# Designing a Minibinder for an Oomycete YTH Domain-Containing Protein

The target, a YTH domain-containing protein from Oomycota: MAPSNGKLSLTKNGKKRRRPKLAPRYTDAASDAHVLDPRSIAMNAENEPLLHDVFTTSTCRCFILKSFSDANLHKSLKYGIWSSTYAHNMQLDQIFKSDLSSVRPVLFFFSVCDTRHFSGIARMTSSVRTDAKFALWEKPKYEGVFHVEWLLVKDVPNHALTGIKMSNTPSKKSITSCRDCEEVLYDEASEFISIFTKFPHRTSAWDDYNHFDRLQTQLEAKRSLRASDPTDVSTYLTPIEPV

The starting 94-residue minibinder: MEEVEELLSKAFAVYREYRRERWELIRKIRENPNRKENMEAFRKFSEKYSKKFDKLLKEAEEIGDPEQAEIGRTLVNFFKRQSLGALLFILEQQ

Folding the sequences together gives this model.
Amino acid sequence: MAPSNGKLSLTKNGKKRRRPKLAPRYTDAASDAHVLDPRSIAMNAENEPLLHDVFTTSTCRCFILKSFSDANLHKSLKYGIWSSTYAHNMQLDQIFKSDLSSVRPVLFFFSVCDTRHFSGIARMTSSVRTDAKFALWEKPKYEGVFHVEWLLVKDVPNHALTGIKMSNTPSKKSITSCRDCEEVLYDEASEFISIFTKFPHRTSAWDDYNHFDRLQTQLEAKRSLRASDPTDVSTYLTPIEPV
Amino acid sequence: MEEVEELLSKAFAVYREYRRERWELIRKIRENPNRKENMEAFRKFSEKYSKKFDKLLKEAEEIGDPEQAEIGRTLVNFFKRQSLGALLFILEQQ
């Protein structure tokens, strides 16, 4: 009889349904033998100075964004778009449209839920279009869409960042415990960017990009989606009915 | 390897040029109240860079190793797709 200290742990109700998938992208135990994706190396090297310039020459507003899945992160990399809940979209839209938005960039620190790492840094580059939704989100089915420009794409584990405490929260919680669309104040954002850029590059969302791209192609074939230009996001935007 | 690395280097050079000219276009559009002129400037900018990225996509198709060709294609498409997003906001304000 194994009791267990972790008795709660295993009661597998037989619910584990393992899907054949590629190996998890990030592992803390990964050795130095991991082969880096050349897209990730070149992109990060090119964009680190740009991010530094943007952050140091303006008063940025910074927010945590949480992705439901790596599949949604792939779509953001592929199409340069994002979306969240209606309330979060409206909050971000208002900030972007303010008189200060031309001199106050909006930056996003992305993490995929349940992965224990952050996946990259992007910048908001459009207002929110509220009359459409992007058809290929895995879920939730968000309405509205806005554009982002990805600056850095690499995985940085939560344990490298957990020491950053959010001074704008009552409990001073770790930045790694934030929810979607929580604002990160300047000092904490500066610390995040410093740790993020200095952390050694090991894995990134580019590592499984081709996997999710093939899954998208299969999904499109099953749904008979016609994409005359598969690089054009407009083929995948569907209108939101007004009434 | 060397083929895809050369393509990536070209793609970043085009993307760097694109980013610089995009900021200049943003500044010009904000300073110019003439919507017609701004739309034409946007169209010319978009056409110029669409052509440059499409040329790079053709070069990626010529890479012999299919895996390297796919790496090149995906990065060039990544840049191409990010190229258009920022300008939509500016034109919406007019």

Binder helix 1 runs past target Pro38, Ala42 and Glu46 toward target Glu149. Binder helix 3 crosses target Arg39, Met43 and Trp206 and continues toward target His147. All structures and binding outcomes here come from computation, not measurement.

Each round alters the working design, meaning the best binder so far.

## Round 1

Problem: Binder Arg81 hydrogen-bonds to the backbone of target Lys78 and Thr231 and rests against target Tyr79. What does p.Arg81Lys do?

Solution: It is predicted to be harmless, and the working design stays. Lysine holds only target Thr231, suggesting the other contacts are dispensable.

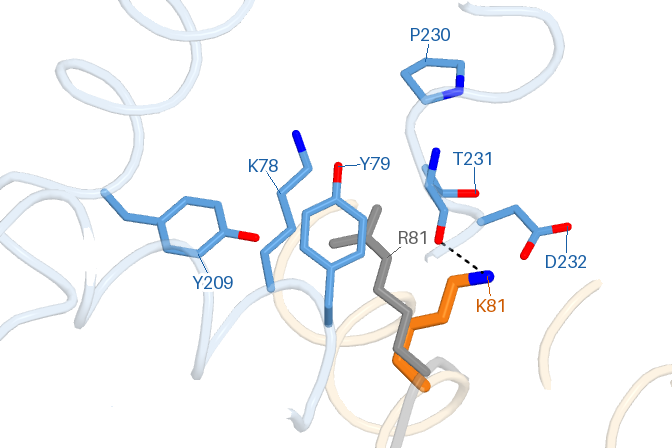
Substitution p.Arg81Lys near target Lys78 and Thr231, with the old side chain gray, the new orange and target residues blue. Here and below, any dashes link polar atoms that lie close in one sampled model; the text follows the consensus of the predictions, so the two can differ.

## Round 2

Problem: Binder Gly85 grazes target His147. Does adding a methyl group with p.Gly85Ala matter?

Solution: The prediction is neutral, so glycine remains. Alanine finds no lasting partner on the target.

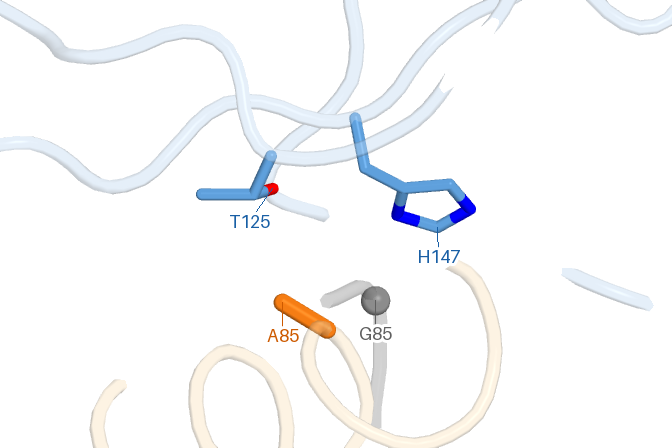
Substitution p.Gly85Ala near target Thr125 and His147.

## Round 3

Problem: Binder Arg81 meets target Lys78, Tyr79 and Thr231, while binder Ala86 touches target Thr125. How does p.Arg81Pro with p.Ala86Gly fare?

Solution: The pair is predicted to be very harmful and is discarded. No reliable binding arrangement emerges. Proline interrupts helical hydrogen bonding and glycine loosens the backbone, so either could destabilize helix 3.

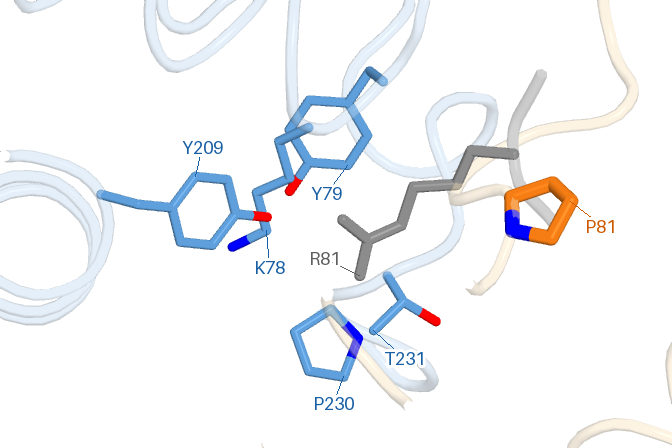
Substitution p.Arg81Pro with target Lys78, Tyr79 and Thr231.

## Round 4

Problem: Binder Ile71 lies against target Pro38 and Arg39, and binder Gln93 has no consistent partner. What follows from p.Ile71Gln with p.Gln93Glu?

Solution: Together they are predicted to be very helpful, and both enter the working design. Gln71 keeps isoleucine's neighbors, while Glu93 touches target Lys97 and hydrogen-bonds to target Ser127. Binder Phe89 also gains target Val145 and Phe146. An acid near lysine and a polar amide near arginine are both plausible benefits, but their effects cannot be separated.

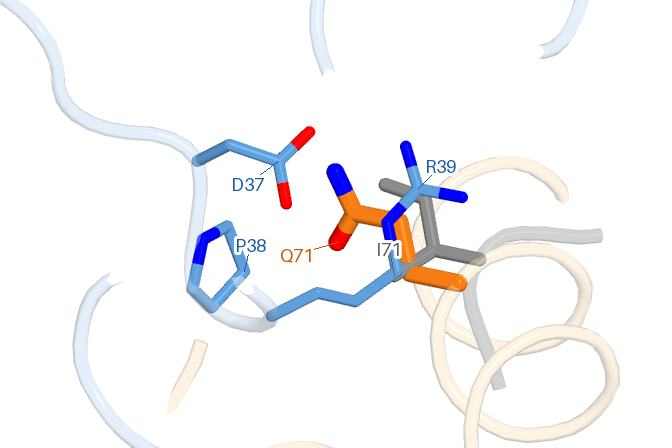
Substitution p.Ile71Gln near target Pro38 and Arg39.

## Round 5

Problem: Binder Leu75 nestles against target Arg39 and Trp206, and binder Ile90 skims target Phe96 and the Thr125 loop. What about p.Leu75Lys with p.Ile90Val?

Solution: This combination is predicted to be very harmful, and neither is kept. The binder shifts, Lys75 only brushes target Val35 and Leu36, and Val90 lacks a stable contact. Replacing hydrophobic packing with a positive charge beside target Arg39 is the likelier cause, though it is not tested alone.

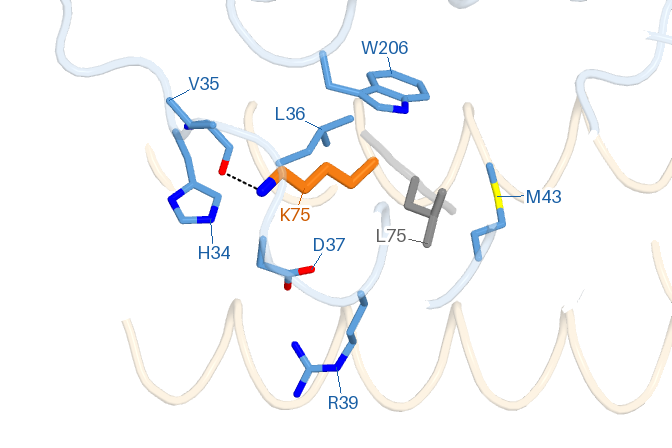
Substitution p.Leu75Lys with target Val35, Leu36, Arg39 and Trp206.

## Round 6

Problem: Binder Phe78 sits among target Met43, Leu77, Trp150 and Trp206. What happens with the smaller side chain of p.Phe78Val?

Solution: The substitution is predicted to be helpful and is carried forward. Valine trades those contacts for target Lys78, while binder Arg81 gains a salt bridge to target Asp229. Less bulk may let the helix settle better, but the contacts do not clearly explain the gain.

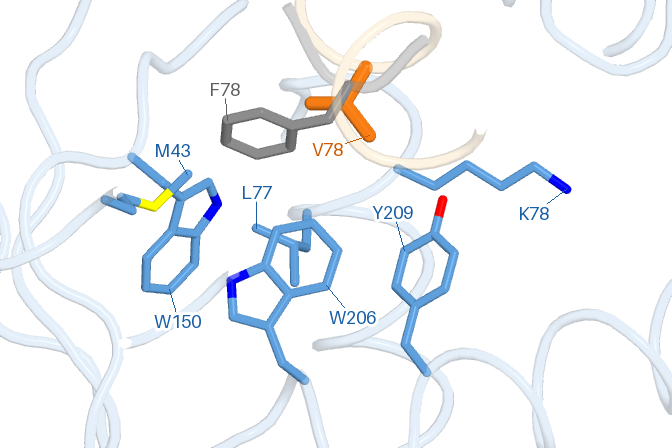
Substitution p.Phe78Val near target Leu77, Lys78 and Trp206.

## Round 7

Problem: Binder Leu8 covers target Pro38, Arg39 and Ala42. How does p.Leu8Trp compare?

Solution: Tryptophan is predicted to be helpful and joins the working design. It meets the same residues, perhaps covering them more fully with its broad ring. Binder Met1 also reaches target Pro38, although binder Arg22 loses its salt bridge to target Glu149.

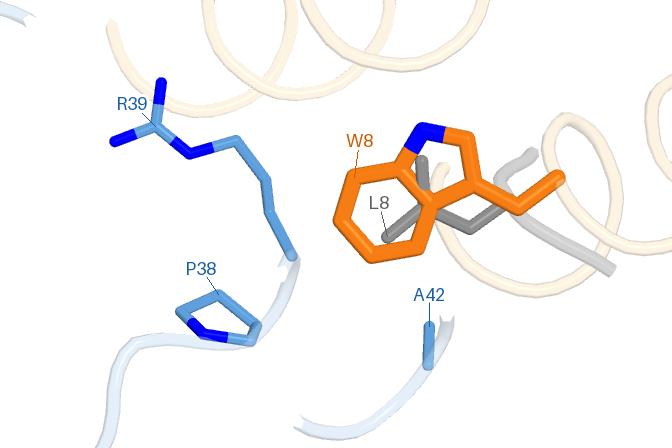
Substitution p.Leu8Trp near target Pro38, Arg39 and Ala42.

## Round 8

Problem: Binder Leu88 has no regular contact with the target. What does the negative charge of p.Leu88Glu do?

Solution: It is predicted to be harmless but is not adopted. Glutamate also finds no firm partner, probably explaining the tolerance.

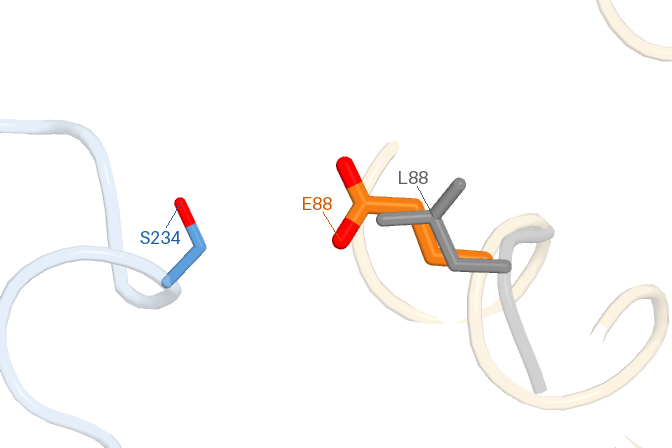
Substitution p.Leu88Glu with target Ser234.

## Round 9

Problem: Binder Trp8 spans target Pro38, Arg39 and Ala42. How does another aromatic, p.Trp8Phe, perform?

Solution: Phenylalanine is predicted to be harmful, so tryptophan stays. The binder repositions, and the ring leaves target Pro38 for Met43. Since leucine also trails tryptophan, breadth seems to matter more than aromatic character alone.

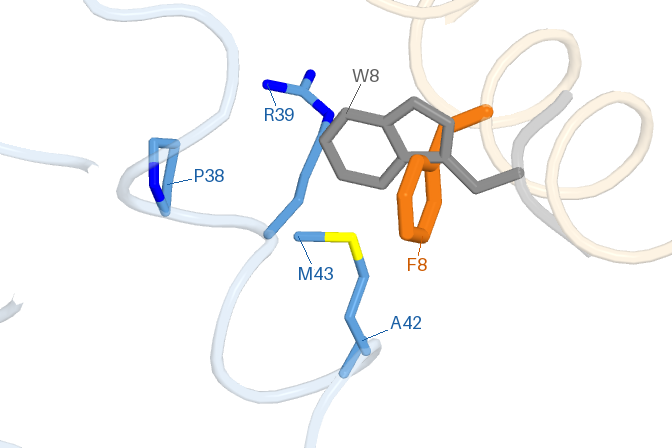
Substitution p.Trp8Phe near target Pro38, Ala42 and Met43.

## Round 10

Problem: Binder Arg81 touches target Lys78, Tyr79 and Thr231, hydrogen-bonding to the Lys78 backbone. What comes of p.Arg81Ala?

Solution: Trimming the side chain is predicted to be harmless, leaving the working design unchanged. Alanine touches only target Thr231. Both lysine and alanine suit helices, so their tolerance suggests that round 3 reflects backbone disruption rather than lost arginine contacts.

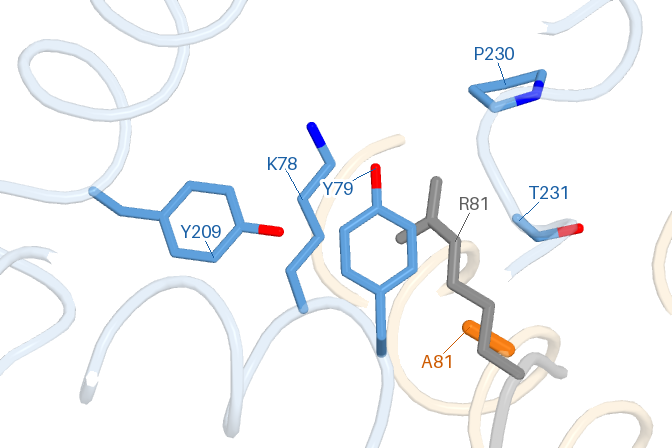
Substitution p.Arg81Ala near target Lys78, Tyr79 and Thr231.

## Round 11

Problem: Binder Arg19 leans on target Leu50 and forms a salt bridge with target Glu149. What is the effect of p.Arg19Gly?

Solution: It is predicted to be very harmful and is dropped. Both interactions vanish and the binder moves. The lost charge pairing and packing probably matter, and glycine may also weaken helix 1.

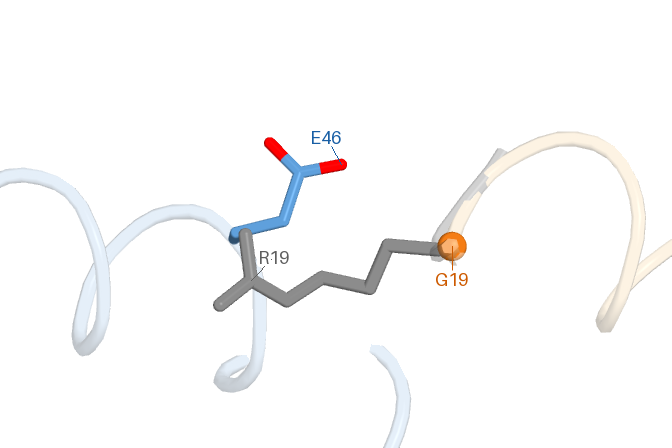
Substitution p.Arg19Gly with target Glu46, the old binder overlaid on the new pose.

## Round 12

Problem: Binder Phe89 rests on target Arg129, Val145 and His147. Does p.Phe89Leu make a difference?

Solution: The swap is predicted to be harmless, and phenylalanine remains. Leucine touches target Ser126 and His147, so a nonaromatic hydrophobic group apparently suffices.

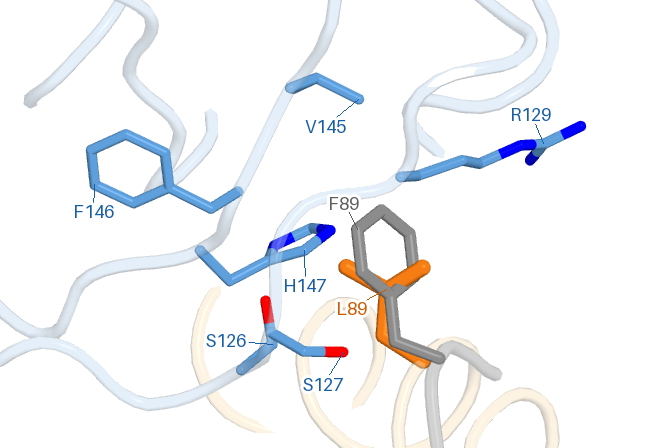
Substitution p.Phe89Leu near target Ser126, Val145 and His147.

## Round 13

Problem: Binder Thr74 contacts target Arg39, Trp206 and Tyr209. What does the longer reach of p.Thr74Gln bring?

Solution: The predicted effect is neutral, so threonine stays. Glutamine hydrogen-bonds to target Arg39 and Asn210 but leaves target Trp206. The new bonds may merely offset lost packing.

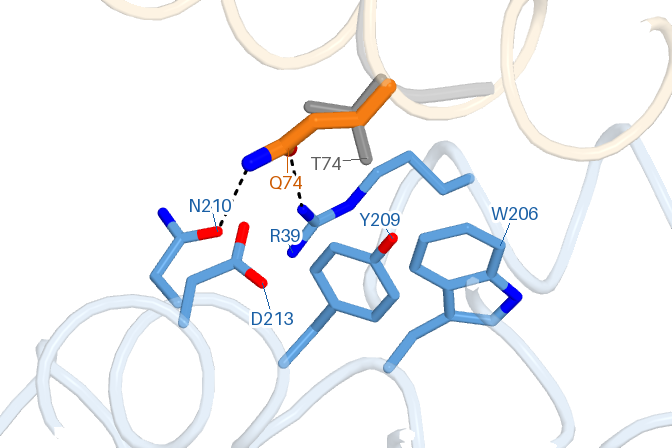
Substitution p.Thr74Gln near target Arg39, Trp206 and Asn210.

## Round 14

Problem: Binder Arg22 now makes only glancing contact with target Thr125. How does p.Arg22Lys fare?

Solution: Despite preserving the charge, it is predicted to be very harmful and is rejected. Lysine just reaches target Glu149, and the binder shifts, with its Met1, Trp8 and Gln71 all leaving target Pro38. Arginine may help orient helix 1, but its sparse contacts do not explain so large a loss.

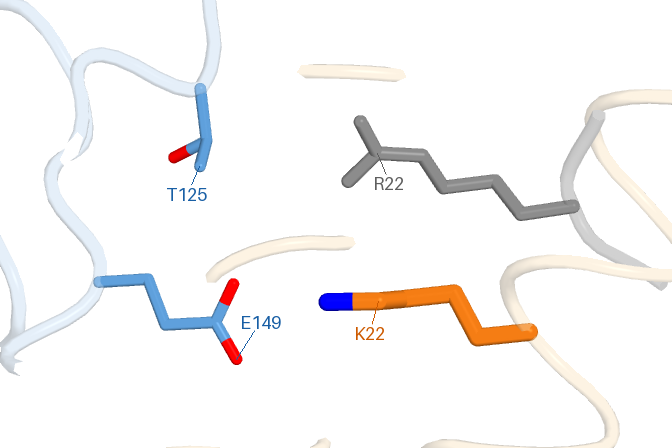
Substitution p.Arg22Lys near target Thr125 and Glu149.

## Round 15

Problem: Binder Leu88 lacks a settled partner, while binder Glu92 forms a salt bridge with target Arg129. What does p.Leu88Glu with p.Glu92Ala do?

Solution: The pair is predicted to be harmless and is not carried forward. The bridge disappears and Glu88 lies near the like-charged target Asp232, suggesting that this edge of the interface is forgiving.

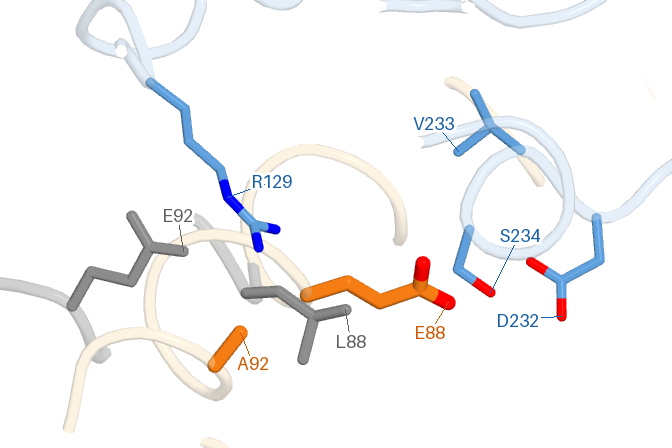
Substitutions p.Leu88Glu and p.Glu92Ala near target Arg129 and Asp232.

## Round 16

Problem: Binder Glu92 still pairs with target Arg129. What happens with p.Glu92Ala alone?

Solution: This too is predicted to be harmless, and the working design stands. Alanine simply rests against target Arg129, so the salt bridge appears optional.

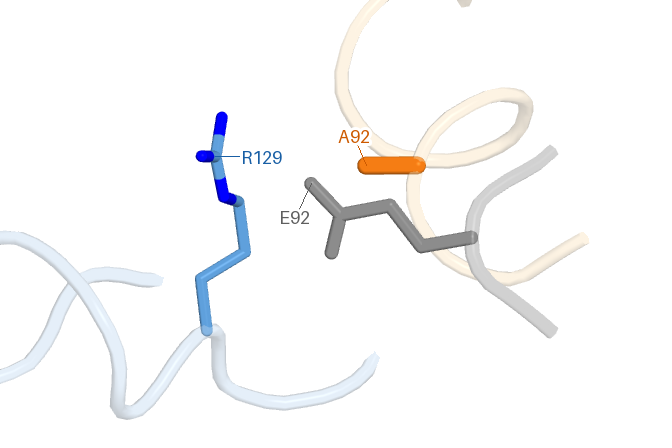
Substitution p.Glu92Ala beside target Arg129.

## Round 17

Problem: Binder Phe12 lies over target Ala42 and Glu46. How does p.Phe12Leu compare?

Solution: Leucine is predicted to be harmful, so phenylalanine is retained. The immediate partners are unchanged, but binder Met1 and Gln71 lose target Pro38, and binder Thr74 loses target Trp206. The larger ring may help seat the surrounding interface.

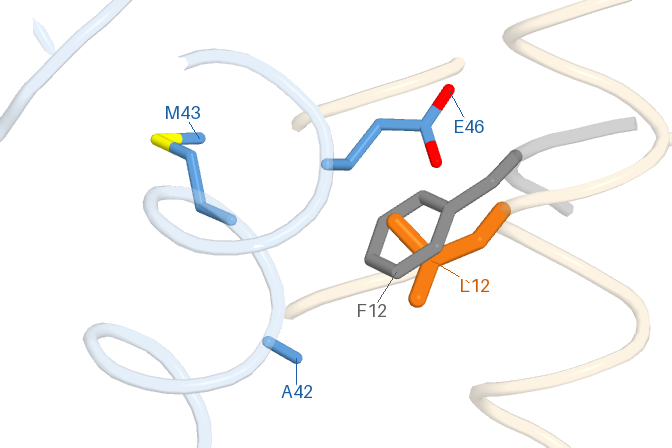
Substitution p.Phe12Leu near target Ala42, Met43 and Glu46.

## The final design

The best design carries p.Leu8Trp, p.Ile71Gln, p.Phe78Val and p.Gln93Glu. It is predicted to bind far better than the start, with a confidently modelled interface.

Its sequence: MEEVEELWSKAFAVYREYRRERWELIRKIRENPNRKENMEAFRKFSEKYSKKFDKLLKEAEEIGDPEQAEQGRTLVNVFKRQSLGALLFILEEQ

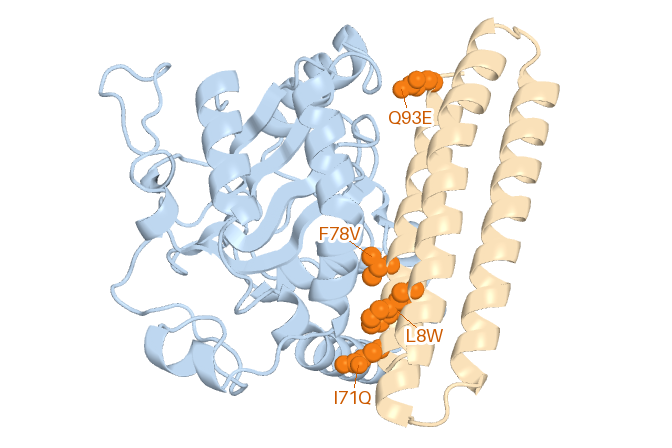
The final complex, with the target pale blue, the binder pale orange and side chains that differ from the start as orange spheres.

## What this target wants

On binder helix 1, the predictions favor broad aromatics: tryptophan at 8 over target Pro38, Arg39 and Ala42, and phenylalanine at 12 over target Ala42 and Glu46. They also favor arginine at 19, paired with target Glu149, and arginine over lysine at 22.

On binder helix 3, they favor compact valine over phenylalanine at 78, and glutamine at 71 together with glutamate at 93. Hydrophobic leucine at 75, against target Arg39 and Trp206, probably matters too. Binder positions 74, 81, 85, 88, 89 and 92 tolerate some variation, so a modelled hydrogen bond or salt bridge need not be important.

The predictions argue against shrinking the helix 1 aromatics or replacing Arg19 or Arg22 in the binder. On the evidence of paired substitutions, they also disfavor a positive charge at 75 and introducing proline with glycine into helix 3.